Client: My target is a DUF4065 domain-containing protein from Aerococcus, possibly just one domain of it: MSMEEFASHVLSRAYKKEINITNLQLQKVMYYALKESVLENPALENIAKEIYTEPFQVWRYGPVVPEIYSKFSGFGASSLPTILYKEYDEYKDFNPKIDYLLEQNPFDLVNRSHQEDFWQKNPLNTNYSLEDVING

The starting binder is a nanobody: QVQLVETGGGLVQAGGSLRLSCAASGNIISIDSAGWFRQAPGKQRELVAAIIDDGSTKYADSVKGRFTISRDNTKGSVYLQMNSLKPEDTAVYYCAALISPPGRPPSVYWGRGTQVTVSS

Modelled complex:
């Protein structure tokens, strides 16, 4: 399990829902899918720990996984190609939150992340632990 | 270190044909899905053709009937046969593929692109 697989899973869900998704939106959907799924169903925390192989960092536009972001930096603000990515059965319990979040305005998600204590109180490039994601 | 390298681009007359090739260099286990994308000046990169791991294909409407994607799993190569080319097909063509390198998670890799120019 990994953050790269989780990103692929989110992109595949976007493809199946026929939703255009940007790099910024991908980062916020991953962040809130992990946070909200674990808060609603704490049994998912063990799976989330296995997913969390690369941390989110505090960035200007909210939490970002730098290695995932850099894979798509060439697209700027354009829609990502999603057709080549695949879904993983191990992540299916995150689908309700992923599917909901994919339909949200990504700038509303950015604004929401700016209201969280961890983002407000830590300098740029600070790593989130998984506990910081869930509880910050 | 996996890299995708496109070859076969160039200048061609309208109505002509080109065959683009995409090869993965480096040590890989598999290529699961692959696609060709193109970007004309001032436009966003768009899907041209994709072939998915079950062998099914998808094409942009503007190229249906003229372009054919295929792959050779024994060589780890992906091809785009482009027939009946039009000036509107002028773009940089990029290969992308879902590749599984040894000891690493599968990921999508992108080539650097090859120029296709179709003159009237």
């Amino acid at each position: 399990m990994s953050m790269e697989e989780f990103a692929s899973h989110v992109l595949s869900r976007a493809y199946k829902k026929e939703i255009n998704i940007t790099n910024l939106q991908l980062q916020k959907v991953m962040y809130y899918a992990l946070k909200e799924s674990v808060l609603e169903n704490p049994a998912l925390e063990n799976i989330a720990k296995e997913i969390y192989t690369e941390p989110f960092q505090v960035w200007r536009y909210g939490p970002v996984v730098p290695e995932i972001y850099s894979k798509f930096s060439g697209f700027g603000a354009s829609s990502l190609p999603t057709i080549l990515y695949k879904e993983y059965d191990e992540y299916k319990d995150f689908n309700p939150k992923i599917d909901y979040l994919l339909e949200q305005n990504p700038f509303d998600l950015v604004n929401r992340s700016h209201q969280e204590d961890f983002w407000q109180k830590n300098p740029l490039n600070t790593n989130y632990s998984l506990e910081d994601v869930i509880n910050g | 270190q996996v890299q995708l390298v496109e070859t076969g681009g160039g200048l061609v007359q309208a109505g002509g044909s080109l065959r683009l090739s995409c090869a993965a260099s480096g040590n890989i286990i598999s290529i699961d899905s692959a696609g060709w994308f193109r970007q004309a000046p001032g436009k966003q990169r768009e899907l041209v053709a994709a072939i998915i791991d079950d062998g099914s294909t998808k094409y942009a409407d503007s190229v249906k009937g003229r372009f054919t994607i295929s792959r050779d799993n024994t060589k780890g190569s992906v091809y785009l046969q482009m027939n009946s080319l039009k000036p509107e097909d002028t773009a940089v063509y990029y290969c992308a593929a879902l590749i599984s390198p040894p000891g690493r998670p599968p990921s999508v890799y992108w080539g650097r692109g090859t120029q296709v120019t179709v003159s009237s």

How does it sit?

Consultant: All structures and outcomes here come from computer modelling, not measurement. Numbering runs sequentially along each chain, without an antibody scheme. The nanobody uses its framework as well as its CDR loops. Framework residues Phe37, Arg45, Leu47 and Trp110 cover a hydrophobic patch formed by the target's Phe75, Pro81, Ile83 and Leu84. CDR1 touches Leu84, CDR2 touches Ile83, and CDR3 reaches Lys71 and the stretch from Leu84 to Lys86.

Client: The first step is A34I+A50L, in CDR1 and CDR2. What happens?

Consultant: It is a large predicted loss. Binder Ala34 only grazes target Leu84, while Ala50 rests against Ile83. With both enlarged, the model finds no reliable pose. Crowding is plausible, though either substitution could be responsible.

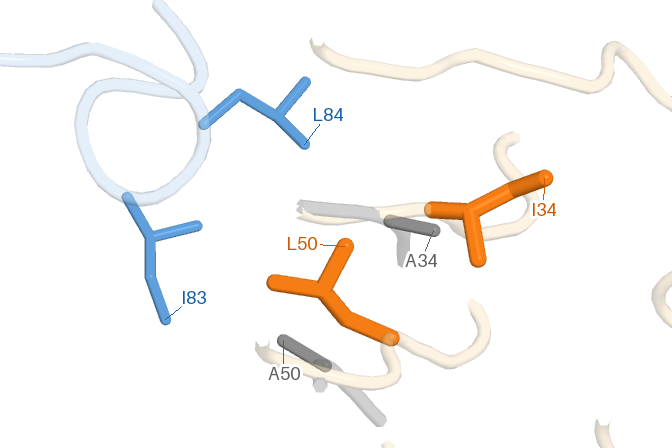
A34I+A50L near target Ile83 and Leu84, with old side chains gray, new ones orange and target residues blue. In every panel, a dashed line is a polar contact in that particular model; the text counts only contacts that most of the models share.

Client: What about A96Y+A97W, at the base of CDR3?

Consultant: That ranks far below the starting design. Both alanines lie at the fringe of target Leu84, and the aromatic version has no dependable placement. Two large rings may not fit where the loop leaves the framework.

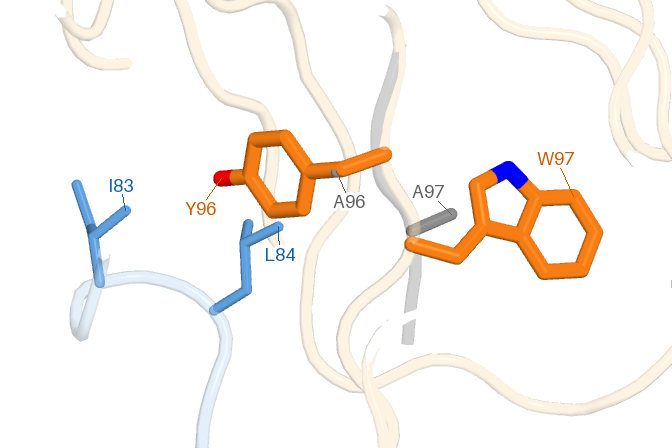
A96Y+A97W laid onto the earlier design's pose, near target Ile83 and Leu84.

Client: And A96S+V108A, both in CDR3?

Consultant: Predicted affinity is much lower, and the pose is uncertain. Binder Val108 normally nestles against target Leu84 and Tyr85, so alanine probably removes useful packing. Serine adds polarity near Leu84 too, and their effects can't be separated.

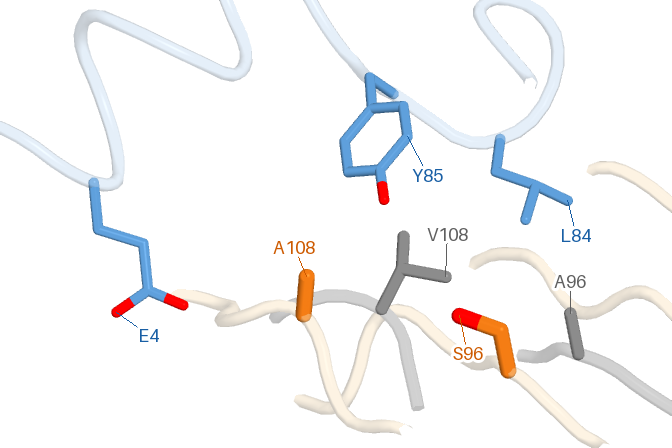
A96S+V108A with target Glu4, Leu84 and Tyr85.

Client: How does P106W fare, in the same loop?

Consultant: It scores below the starting design. Binder Pro106 brushes target Tyr88, whereas tryptophan lies against Lys86. That new contact may not repay the loss of proline's restraint on the loop.

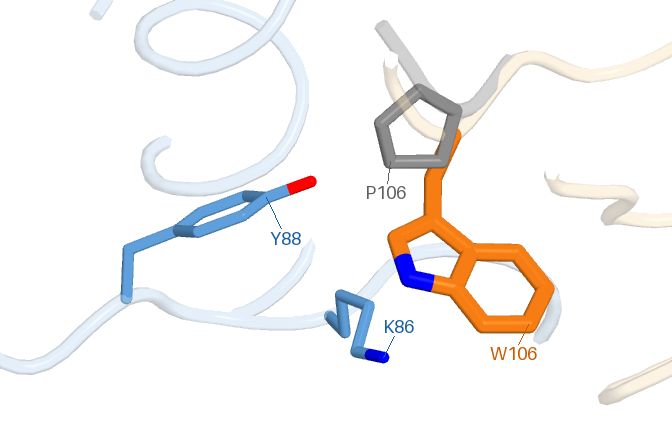
P106W with target Lys86 and Tyr88.

Client: Next is S33N+K58H, in CDR1 and CDR2.

Consultant: The ranking is essentially unchanged. Binder Asn33 keeps serine's contact with target Leu84 and adds a hydrogen bond to the Ile83 backbone. His58 leans on Ile83 as lysine does. The extra bond brings no net benefit in this pair, so the starting design stays.

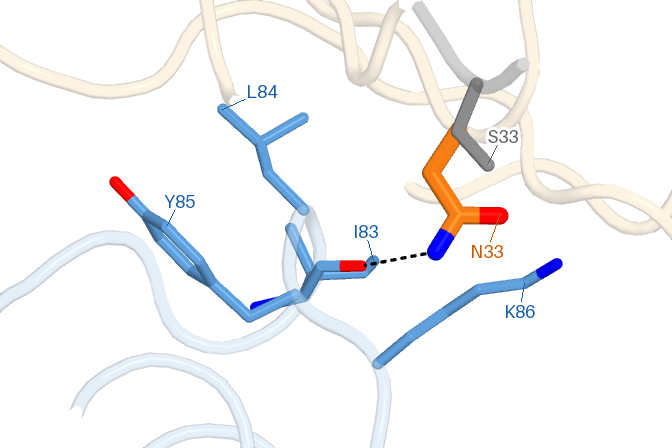
S33N beside target Ile83, Leu84, Tyr85 and Lys86.

Client: What does G35S+S107A do, in CDR1 and CDR3?

Consultant: It is computed to be unfavorable. Binder Gly35 sits at the edge of target Leu84, and Ser107 hydrogen-bonds to Lys71. Alanine can't make that bond, and serine may crowd position 35, but without a trustworthy pose both explanations are tentative.

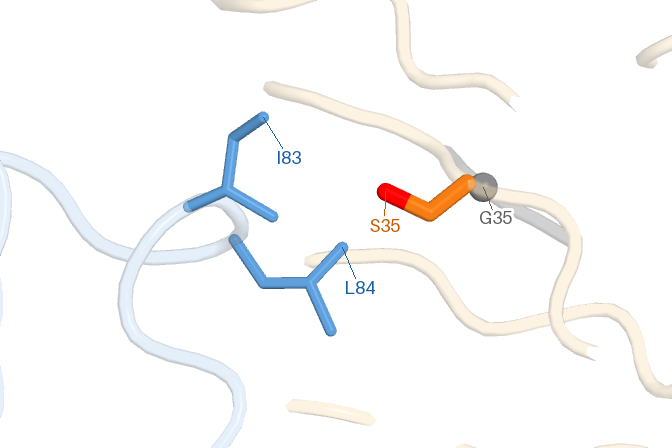
G35S near target Ile83 and Leu84.

Client: How about S33N+P106V?

Consultant: This pair is a predicted gain. Binder Asn33 still touches target Leu84 and now hydrogen-bonds to its backbone, while Val106 meets Glu5 in place of proline's faint contact with Tyr88. Elsewhere, binder Asp32 settles against Lys86 and Pro105 against Glu4. Neither substitution is tested alone, so they share the credit, and both carry forward in the best design so far.

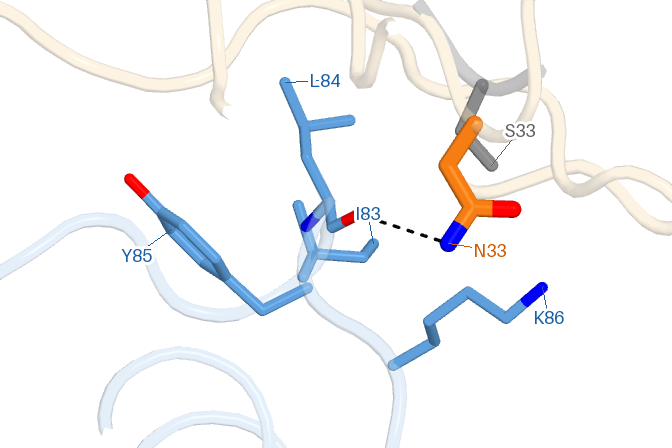
S33N with target Ile83, Leu84, Tyr85 and Lys86.

Client: From there, G35F+V106Y?

Consultant: It ranks far lower, with no convincing pose. One ring replaces binder Gly35 near target Leu84, and the other replaces Val106 against Glu5. Either could be too bulky.

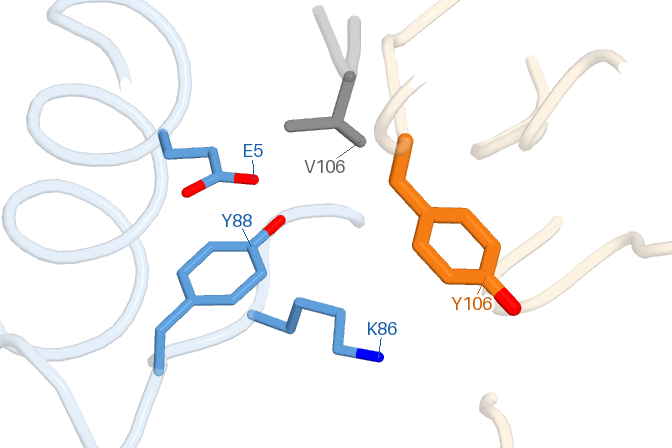
V106Y laid onto the earlier design's pose, with target Glu5, Lys86 and Tyr88.

Client: What about S107K alone, in CDR3?

Consultant: Predicted affinity is higher, and it carries forward. Binder position 107 trades a hydrogen bond to target Lys71 for a salt bridge with Glu4, so a long, positive side chain seems to suit this acidic helix. Binder Phe37 and Gln44 also gain packing on Phe75, and Asn33 bonds to the Ile83 backbone. Binder Leu47 leaves Ile83, Gln44 leaves Ser78 and Pro105 leaves Glu4.

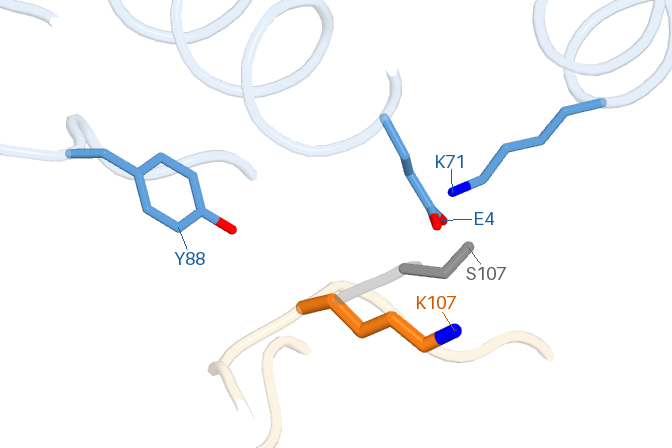
S107K with target Glu4, Lys71 and Tyr88.

Client: Then D53F+P105Q, in CDR2 and CDR3?

Consultant: That scores far below the best design so far. Binder Asp53 forms a salt bridge with target Lys86 in the current design, whereas phenylalanine finds no lasting partner. Binder Asp32 loses its own bridge to Lys86 too. Gln105 touches Glu5 just as proline does, so the lost charge pairing is the likelier cause.

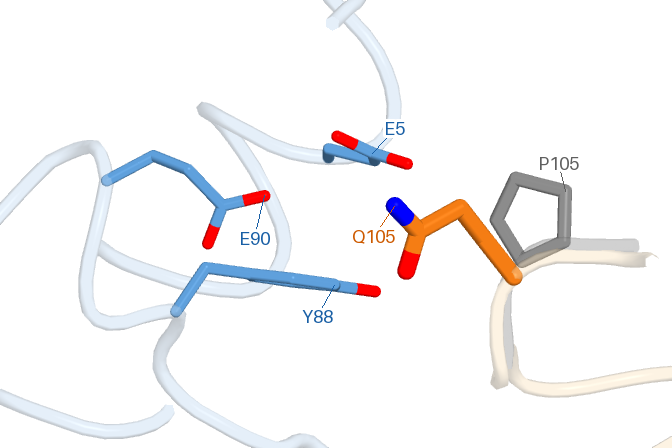
P105Q with target Glu5, Tyr88 and Glu90.

Client: And K107Y?

Consultant: The predicted loss is large. Tyrosine only skims target Glu4, where lysine makes a salt bridge, and binder Val106 comes off Tyr88. This single substitution supports the idea that charge serves here better than an aromatic ring.

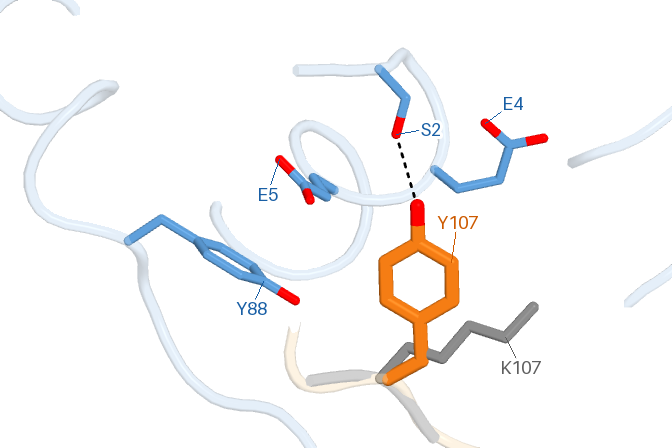
K107Y with target Ser2, Glu4, Glu5 and Tyr88.

Client: What comes of V108T?

Consultant: It is computed to be strongly unfavorable. Threonine resembles valine in shape and keeps the contact with target Tyr85, but replaces packing on Leu84 with a hydrogen bond to its backbone. Binder Asn33 loses its bond to that backbone, and Asp32 and Asp53 both lose their bridges to Lys86. The hydroxyl apparently unsettles a site better suited to a nonpolar group.

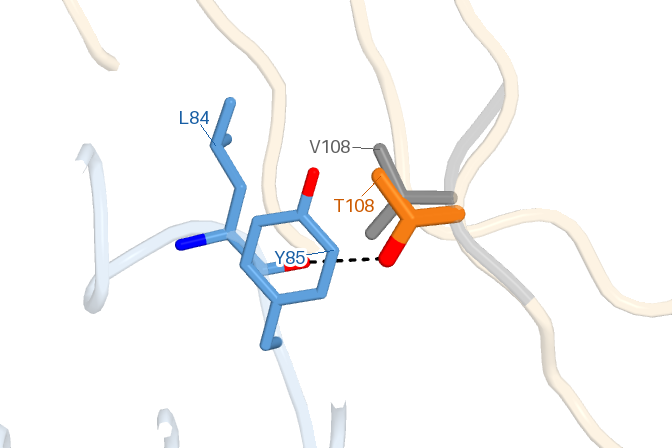
V108T against target Leu84 and Tyr85.

Client: How does P101L+V106P do, within CDR3?

Consultant: It ranks higher and becomes the best design so far. Position 106 returns to proline, keeping valine's backbone hydrogen bond to target Tyr88, while binder Pro105 takes over the packing on that ring. Neither proline nor leucine at 101 has a persistent target contact. Loop shape may be responsible, but the contacts don't say which substitution helps.

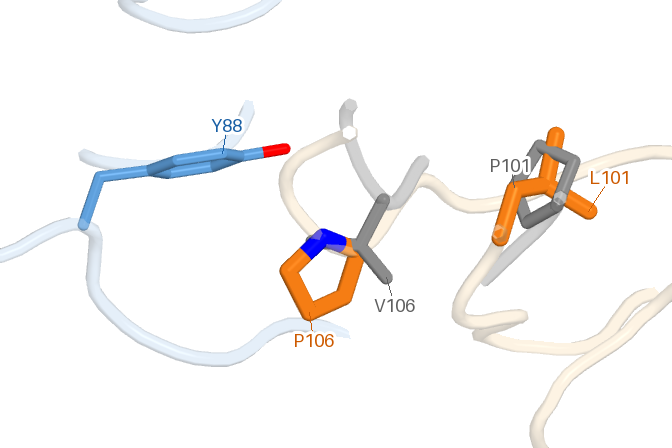
P101L+V106P with target Tyr88.

Client: Next, L98Q+K107M, also in CDR3?

Consultant: Predicted affinity is lower. Binder Gln98 lies against target Lys86 as leucine does. Met107 touches Glu4, Glu5 and Tyr88 but can't form lysine's salt bridge. Broader packing seems a poor exchange for charge, although glutamine may contribute to the drop.

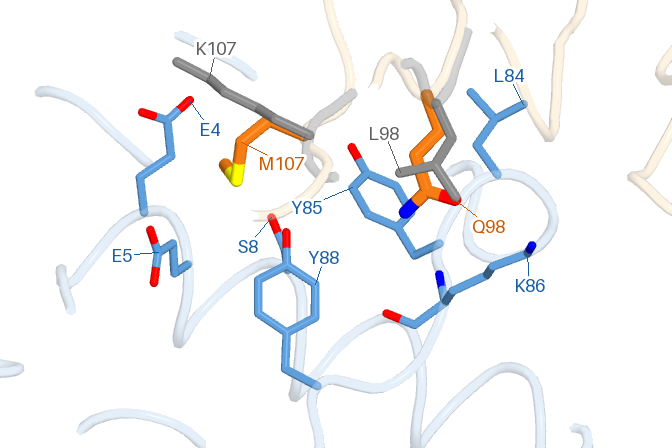
L98Q+K107M with target Glu4, Glu5, Ser8, Leu84, Tyr85, Lys86 and Tyr88.

Client: What about D32N+D53W, in CDR1 and CDR2?

Consultant: They bring a steep predicted loss. Both binder aspartates pair with target Lys86, and neither neutral replacement holds any target contact. Binder Pro105 also slips off Tyr88. Leaving Lys86 without its acidic partners is the likely cost.

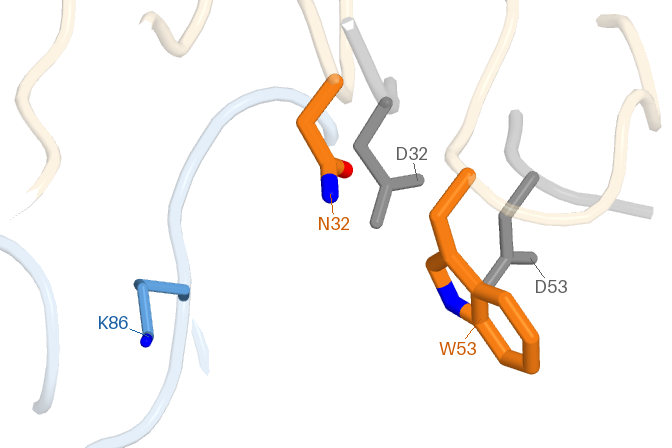
D32N+D53W near target Lys86.

Client: And P106L?

Consultant: It scores about level with the best design so far, so proline stays. Leucine keeps the hydrogen bond to target Tyr88. That bond uses the binder's backbone, which may explain why this swap is tolerated.

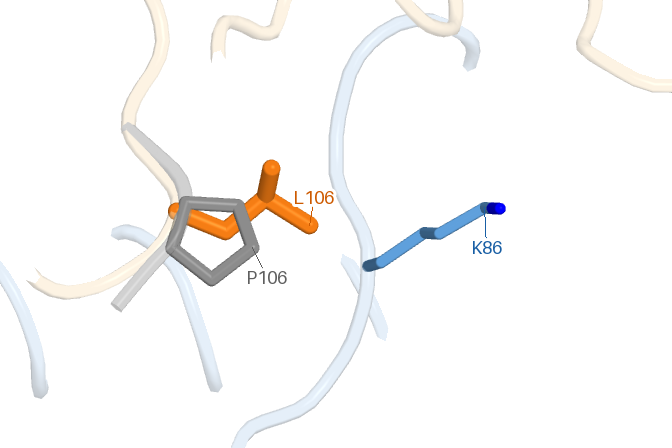
P106L with target Lys86.

Client: How does D53R+P102R come out, in CDR2 and CDR3?

Consultant: It ranks much lower. Binder position 102 has no stable target contact before or after. Arg53 gives up aspartate's bridge to target Lys86 and could repel it. Binder Asp32 loses its bridge as well, and Asn33 its bond to the Leu84 backbone. The charge reversal is the main suspect, though it isn't isolated.

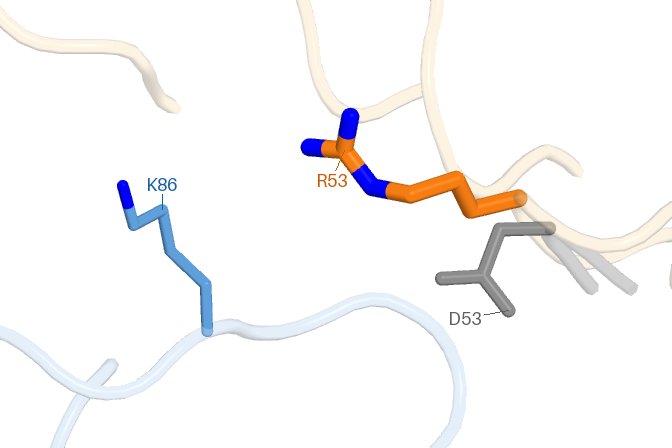
D53R near target Lys86.

Client: What does G35L do, in CDR1?

Consultant: The model predicts a large loss. Leucine presses on target Pro81 and Leu84, where glycine hardly reaches Leu84. However, binder Phe37 loses Pro81, Asn33 its bond to the Leu84 backbone, and Asp32 its bridge to Lys86. The side chain seems to wedge neighboring contacts apart, which fits the losses in the pairs containing serine or phenylalanine here.

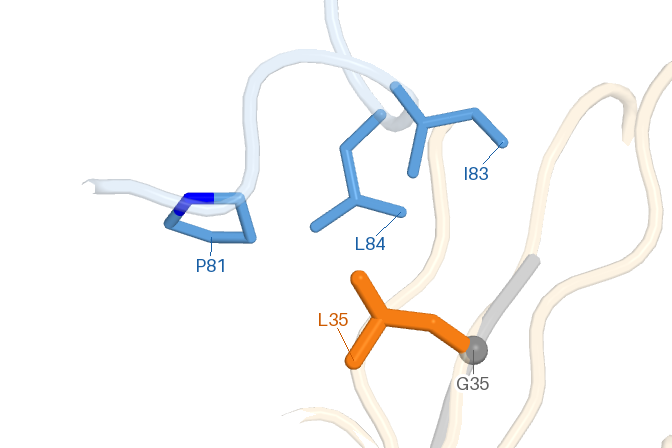
G35L with target Pro81, Ile83 and Leu84.

Client: Which design is best overall?

Consultant: The one carrying S33N+P101L+S107K, with position 106 back at its original proline. It ranks far above the start, and its interface is confidently predicted, although real binding remains unknown.

Its sequence is: QVQLVETGGGLVQAGGSLRLSCAASGNIISIDNAGWFRQAPGKQRELVAAIIDDGSTKYADSVKGRFTISRDNTKGSVYLQMNSLKPEDTAVYYCAALISLPGRPPKVYWGRGTQVTVSS

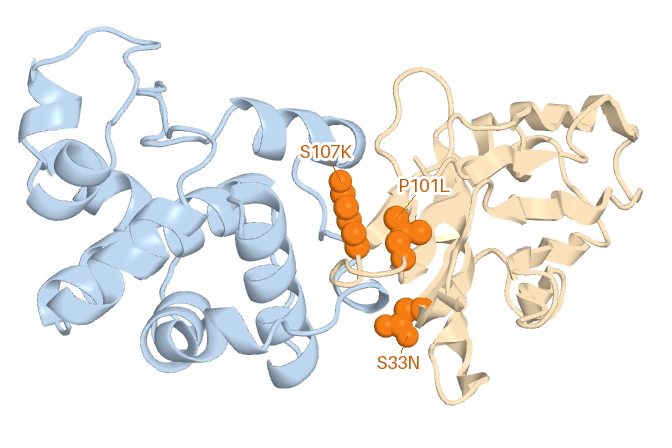
The whole final complex, with the target pale blue, the binder pale orange and side chains that differ from the start as orange spheres.

Client: So what does this target want from a binder?

Consultant: The predictions favor a close-fitting hydrophobic center with complementary charges around it. Binder Phe37 and Trp110 cover target Phe75 and Pro81, with Gln44 and Arg45 also on Phe75, though none of those four is varied here. Ala50, Ile52 and Lys58 meet target Ile83, and nonpolar Val108 fits against Leu84 and Tyr85.

Around that center, the model prefers acidic side chains at binder positions 32 and 53 for target Lys86, and lysine at 107 for Glu4. Asn33 supplies hydrogen bonds to the backbone of target Ile83 and Leu84. At 106, proline or leucine preserves the backbone bond to target Tyr88.

The predictions argue against a side chain at 35, a polar group at 108, an aromatic ring at 106, and removing the charges at 32, 53 or 107. On the weaker evidence of paired substitutions, they also favor keeping 34, 50, 96 and 97 small. Above all, they disfavor adding contacts at the expense of the salt bridges.